# Minibinder interface with dynactin subunit 6

The target was dynactin subunit 6 from Pezizales.

Target sequence: MPPKPRPSEAVAKPPTVLASTVVIAETASLTGTFPIKIGANTVIHPRAKLASAHGPITIGEHCIICERTQICPPDAEGLIIGDGVVVEVNSVVEGSVVGAGSVVEVGLNCKLGPLTKVLEGEVVEDNTVIFGSGQRRIDASGTADARRRLLERHIESLRVLIPSNPSKFIN

Starting binder: GKEEVLEELKRLPPETVQEYFEDLDRILEERGKELSRDEKIRITTAYMRDAEEEVIERERRRNQ

The predicted pose of the binder on its target:
């Protein structure tokens, strides 16, 4: 009789598409059965969790997904994180059921401060910073180019510093 | 260590985005042998957070 697979070996890996320039730590967790797509130059830190058990995950380009974050869409409509989004440590981006056809979305150039929770049905508008206990601000229009350049440099520094193992996550 | 490096970076806040990049590169190159990989990641993240907040604060002052 063949031996029973260990629980981790019995869990199907999600269909995953990583752009060639993605930095993804070996200790990140990608689980579930729906597709996960991650855009160019995005960094996934150690112990970040992307769980596609209920719906697909799309993460844009030039994002930073920090340690111990959880990205968990609520249903088959899935979850979209736009370009240039920073999800800080211990944040939870999850949806729940919000009527048929609803999508949990985080807009472009957003920063989700530590311990942030984005709840089901919530749309985070472009250029939103969430901080403190859930306070929000929209960054002034005159800062967008500077913030983008800072983000790009931050990503390049992390590319050098984080040991990346994309092949662990792709079949 | 990490606290000393972060303190040095805070004393002379740069005027431009490019100066922020140059300061970070200089410090990590000069002090990098005494810092672990995790410390470098944390310093980089803390510094970029501080730089972004300074840029936003300058913009707020200009608009008042």
């Amino acid at each position: 009789m063949p031996p029973k697979p260990r629980p981790s070996e019995a869990v199907a890996k999600p269909p995953t598409v990583l752009a060639s320039t993605v930095v993804i730590a070996e200790t990140a967790s990608l689980t579930g059965t729906f597709p996960i797509k991650i855009g160019a130059n995005t960094v996934i830190h150690p112990r970040a969790k992307l769980a596609s058990a209920h719906g697909p995950i799309t993460i844009g380009e030039h994002c930073i997904i920090c340690e111990r974050t959880q990205i968990c869409p609520p249903d088959a409509e899935g979850l979209i994180i736009g370009d240039g989004v920073v999800v800080e440590v211990n944040s939870v981006v999850e949806g729940s059921v919000v009527g048929a056809g609803s999508v949990v979305e985080v807009g472009l150039n957003c920063k989700l401060g530590p311990l942030t929770k984005v709840l089901e049905g919530e749309v985070v508008e472009d250029n939103t910073v969430i901080f403190g206990s859930g306070q929000r601000r929209i960054d002034a229009s005159g800062t967008a180019d500077a913030r983008r350049r800072l983000l790009e440099r931050h990503i390049e520094s992390l590319r050098v510093l984080i040991p990346s193992n994309p092949s662990k996550f792709i079949n | 260590g990490k606290e000393e490096v972060l303190e040095e970076l805070k004393r002379l806040p740069p005027e431009t985005v490019q100066e922020y990049f140059e300061d970070l590169d200089r410090i990590l190159e000069e002090r990098g042998k005494e810092l672990s990989r995790d410390e470098k990641i944390r310093i980089t993240t803390a510094y970029m957070r501080d730089a972004e907040e300074e840029v936003i604060e300058r913009e707020r002052r200009r608009n008042q």

Every structure and binding effect described here was predicted by computer, and none was measured.

## Helices 2 and 3 and the target's histidines

Round 1 made the swaps L24Q/E53F in the starting binder, the first baseline. L24, on helix 2, had grazed target S157, and E53, on helix 3, had formed a salt bridge with target R137. The variant underperformed in silico and was dropped. It could not be placed reliably on the target, so no contacts showed which swap was responsible.

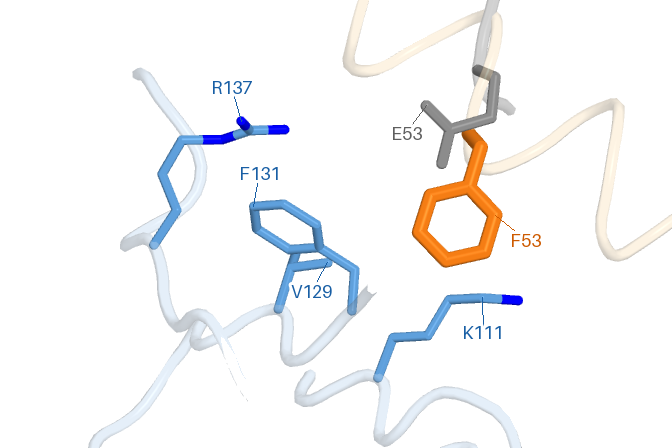
E53F near target K111, V129, F131 and R137, with the old side chain gray, the new one orange and target residues blue. These views use one predicted model apiece and draw its polar contacts as dashes; the description keeps to bonds found in a majority of the models.

Round 2 tried T45D on helix 3, where the threonine had rested against target H154 and hydrogen-bonded to it. The modelled interface improved greatly, and this became the baseline. D45 hydrogen-bonded to both H45 and H154 of the target. A carboxylate can accept hydrogen bonds on each oxygen, which probably let it span the histidines better than a hydroxyl could.

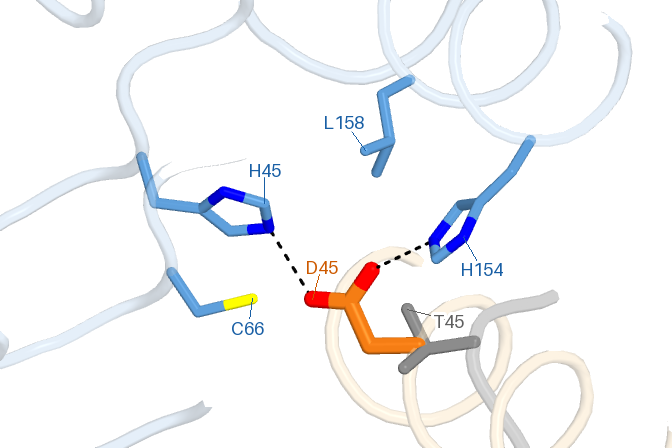
T45D among target H45, C66, H154 and L158.

## The binder's loop and the end of helix 3

Round 3 combined E15Q/R60L. E15, in the loop before helix 2, had lacked a stable partner, while R60, late in helix 3, had paired with target D139 but lain near the like-charged target R137. This design far outperformed the baseline in silico and replaced it. Q15 only brushed target R153, and L60 held no lasting contact in that model. Binder P14 gained a backbone hydrogen bond to R153, and binder F21 shifted from target L150 and R153 to S157. Relief of repulsion from R137 was a plausible cause, though this round could not separate the swaps.

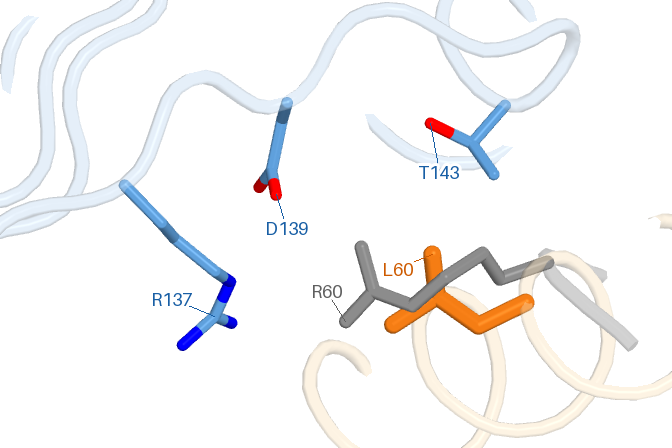
R60L beside target R137, D139 and T143.

Round 4 put T16K in the loop, replacing a threonine at the edge of target R153. The modelled interface deteriorated sharply, so T16 stayed. K16 found no consistent partner, binder P14 lost its bond to R153, and binder F21 left target S157 and V160. A positive charge near R153 may have displaced the loop and helix 2 together.

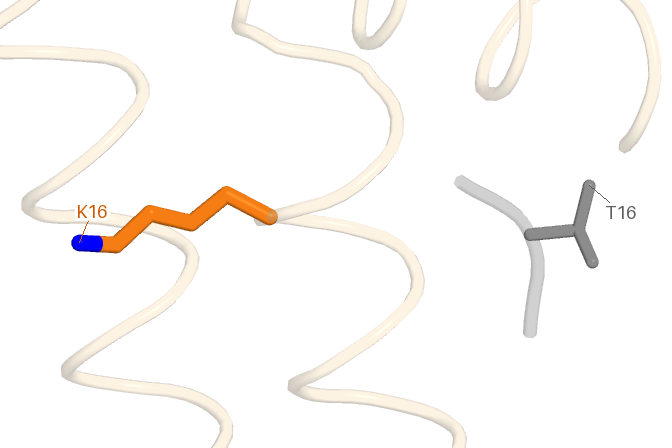
T16K, with the previous binder superimposed on the new pose.

## The middle of helix 3

Round 5 introduced M48F/E52D. M48 had lain against target R153 and H154, and E52 had formed salt bridges with target K111 and R147. The pair outperformed the baseline in silico and was carried forward. F48 covered target L150 as well as R153 and H154, while D52 kept the salt bridges. Binder R49 added a backbone hydrogen bond to K111, and binder V55 met R147. The ring may have fitted the target helix better, or the shorter acid may have allowed a closer approach.

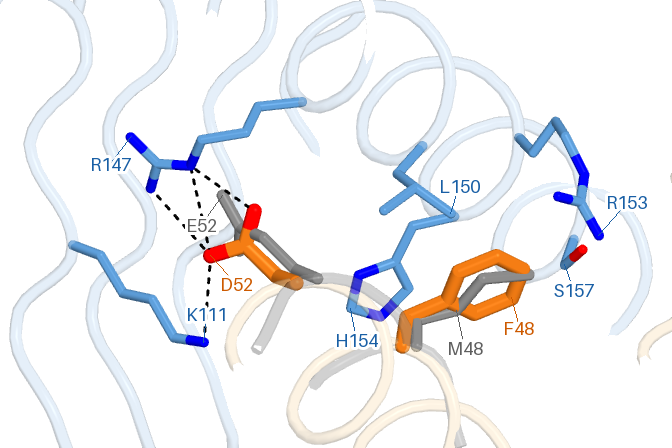
M48F/E52D with target K111, R147, L150, R153, H154 and S157.

In round 6, D52N removed the charge that had paired with target K111 and R147. The modelled interface was essentially unchanged, and D52 was retained. N52 leaned on R147 without salt bridges, while binder E53 paired with target R137 and binder I56 reached target R137 and D139. These gains may have offset the loss.

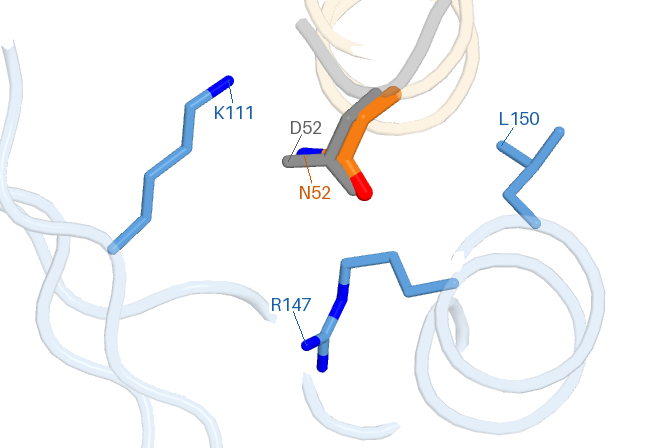
D52N near target K111, R147 and L150.

## Helix packing and the loop facing target R153

Round 7 tested F21L/K40L. F21, on helix 2, had covered target S157, V160 and L161, and K40, on helix 3, had also met L161. The variant scored level with the baseline in silico and was not adopted. L21 held V160 and L161, binder Y20 took over S157, and L40 only skimmed L161. A smaller hydrophobic residue at 21 seemed sufficient when its neighbour filled in.

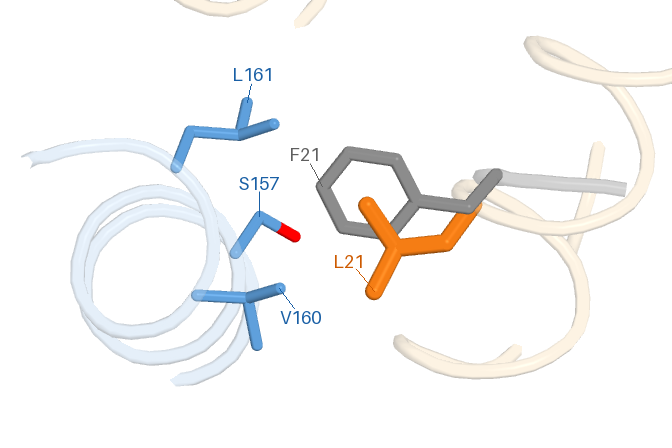
F21L against target S157, V160 and L161.

Round 8 applied Q15E, restoring glutamate where glutamine had lightly touched target R153. The prediction hardly moved, and the baseline kept Q15. E15 made a backbone hydrogen bond to R153. Because this reversal cost nothing evident, R60L was the likelier source of the gain in round 3.

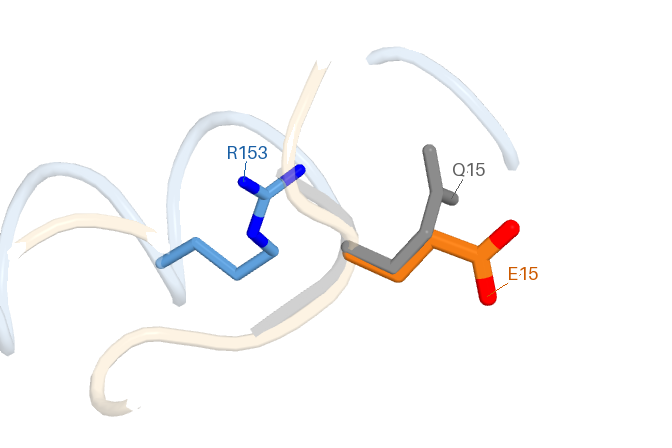
Q15E beside target R153.

Round 9 made I56V/E59F on helix 3, where I56 had contacted target R147 and E59 had contacted target T143. The modelled interface neither improved nor deteriorated, so neither swap was kept. V56 moved to target D139 and F59 spread over target A140, G142 and T143, but binder V55 lost R147. The ring's broader contact may have been cancelled by looser packing around that arginine.

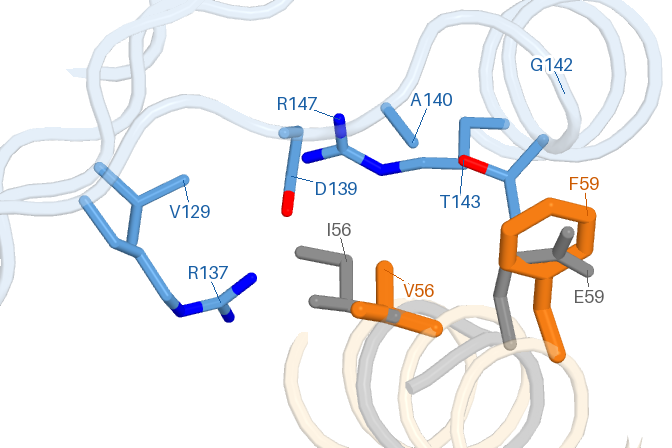
I56V/E59F with target D139, A140, G142, T143 and R147.

Round 10 joined F21L/D52E, altering the ring on target S157, V160 and L161 and the acid between target K111 and R147. It roughly matched the baseline in silico and was set aside. L21 and Y20 behaved as in round 7. E52 paired with K111 but only packed against R147, and the contacts that binder R49 and V55 had gained in round 5 disappeared. This pointed toward M48F as that round's main contributor, although the accompanying F21L left some doubt.

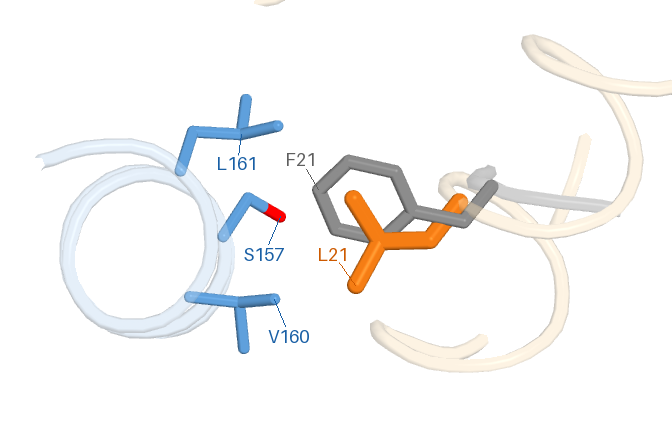
F21L with target S157, V160 and L161.

In round 11, Q15K placed a positive charge where glutamine had grazed target R153. The modelled interface held steady, and the baseline stood. K15 made a backbone hydrogen bond to R153, as E15 had, suggesting that charge mattered little here.

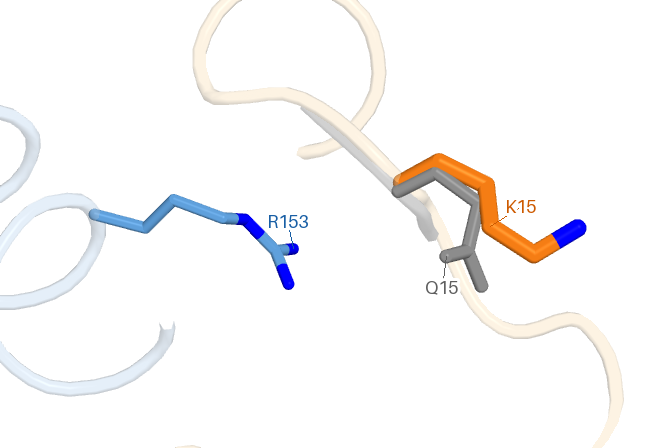
Q15K beside target R153.

## Polar contacts along helix 3 and the loop

Round 12 tried D38Q early in helix 3, where the aspartate had formed a salt bridge with target R47. Performance in silico was similar, and D38 remained. Q38 hydrogen-bonded to target E67 instead, apparently an even exchange of polar partners.

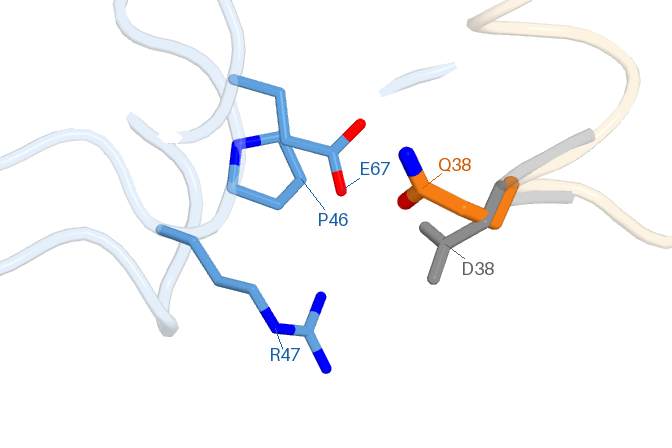
D38Q near target P46, R47 and E67.

Round 13 revisited the glutamine bordering target R153 with Q15R. No clear difference emerged in the modelled interface, and the swap was left out. R15 showed the same backbone hydrogen bond as E15 and K15, again implying little dependence on the side chain.

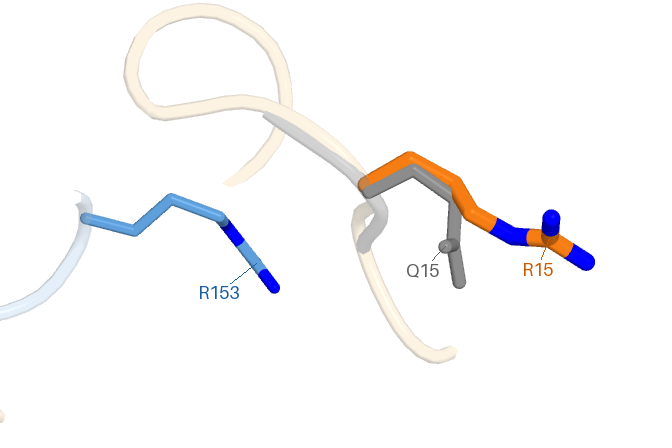
Q15R beside target R153.

Round 14 combined Q15L/R49N. Q15 had only brushed target R153, while R49, on helix 3, had lain against target E88 in a salt bridge and made a backbone hydrogen bond to target K111. The variant underperformed severely in silico and was discarded. No dependable arrangement of the complex emerged. Given the tolerance at position 15, losing the arginine's reach and charge was the likelier cause, but neither swap was tested alone.

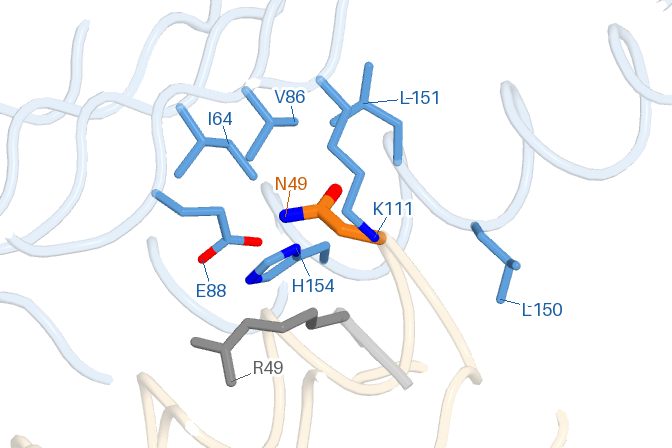
R49N overlaid on the earlier design's pose, with target residues including E88, K111 and H154.

Round 15 used D38Y to replace the acid paired with target R47. The result was on a par with the baseline in silico and was not carried forward. Y38 lay against target P46 and E67 and hydrogen-bonded to E67. The site appeared to have room for a ring, whose contacts perhaps made up for the salt bridge.

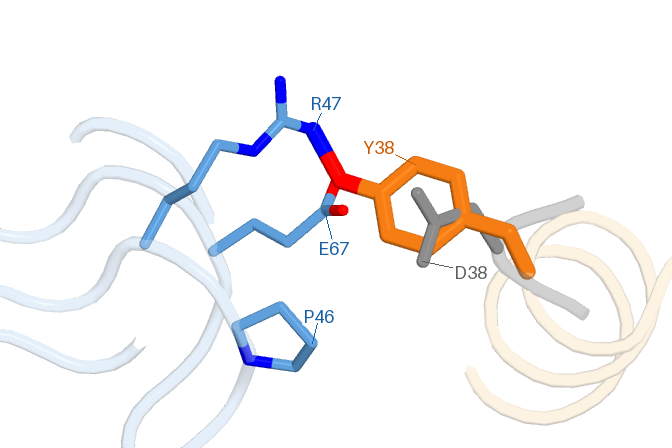
D38Y near target P46, R47 and E67.

Round 16 made P14A in the loop, where the proline had formed a backbone hydrogen bond to target R153. The modelled interface stayed much the same, and P14 was kept. A14 preserved the bond, so the proline ring was probably unnecessary for it.

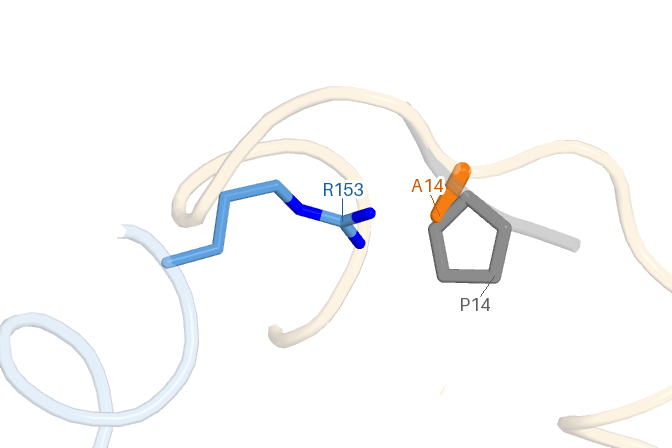
P14A beside target R153.

## The whole interface

The best design came from round 5 and carried E15Q/T45D/M48F/E52D/R60L. It far outperformed the starting binder in silico.

Final binder: GKEEVLEELKRLPPQTVQEYFEDLDRILEERGKELSRDEKIRITDAYFRDADEEVIERELRRNQ

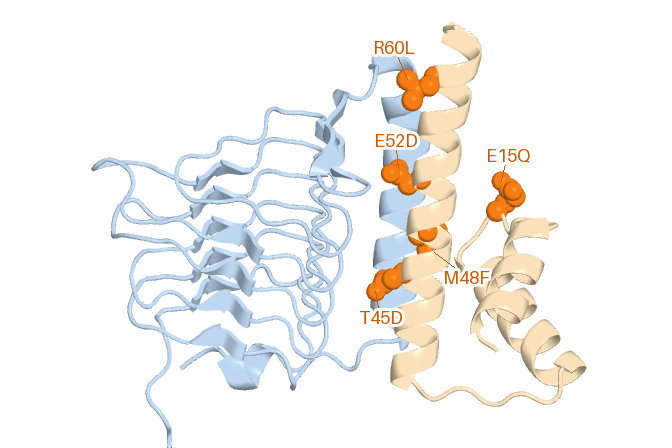
The final complex, with the target pale blue, the binder pale orange and side chains that differ from the start as orange spheres.

The predictions favored a binder anchored by helix 3. The clearest preference was aspartate at 45, between target H45 and H154. Less direct evidence supported phenylalanine at 48 against target L150, R153 and H154, arginine at 49 facing target E88, and an uncharged residue such as leucine at 60, which rested against target R137 in the final model. On helix 2, either phenylalanine or leucine at 21 suited target V160 and L161.

Other binder positions were more permissive: 52 accepted D, E or N, 38 accepted D, Q or Y, 15 accepted Q, E, K or R, and 14 accepted P or A. The predictions argued against lysine at 16, probably against arginine at 60, and against the pairs L24Q/E53F and Q15L/R49N.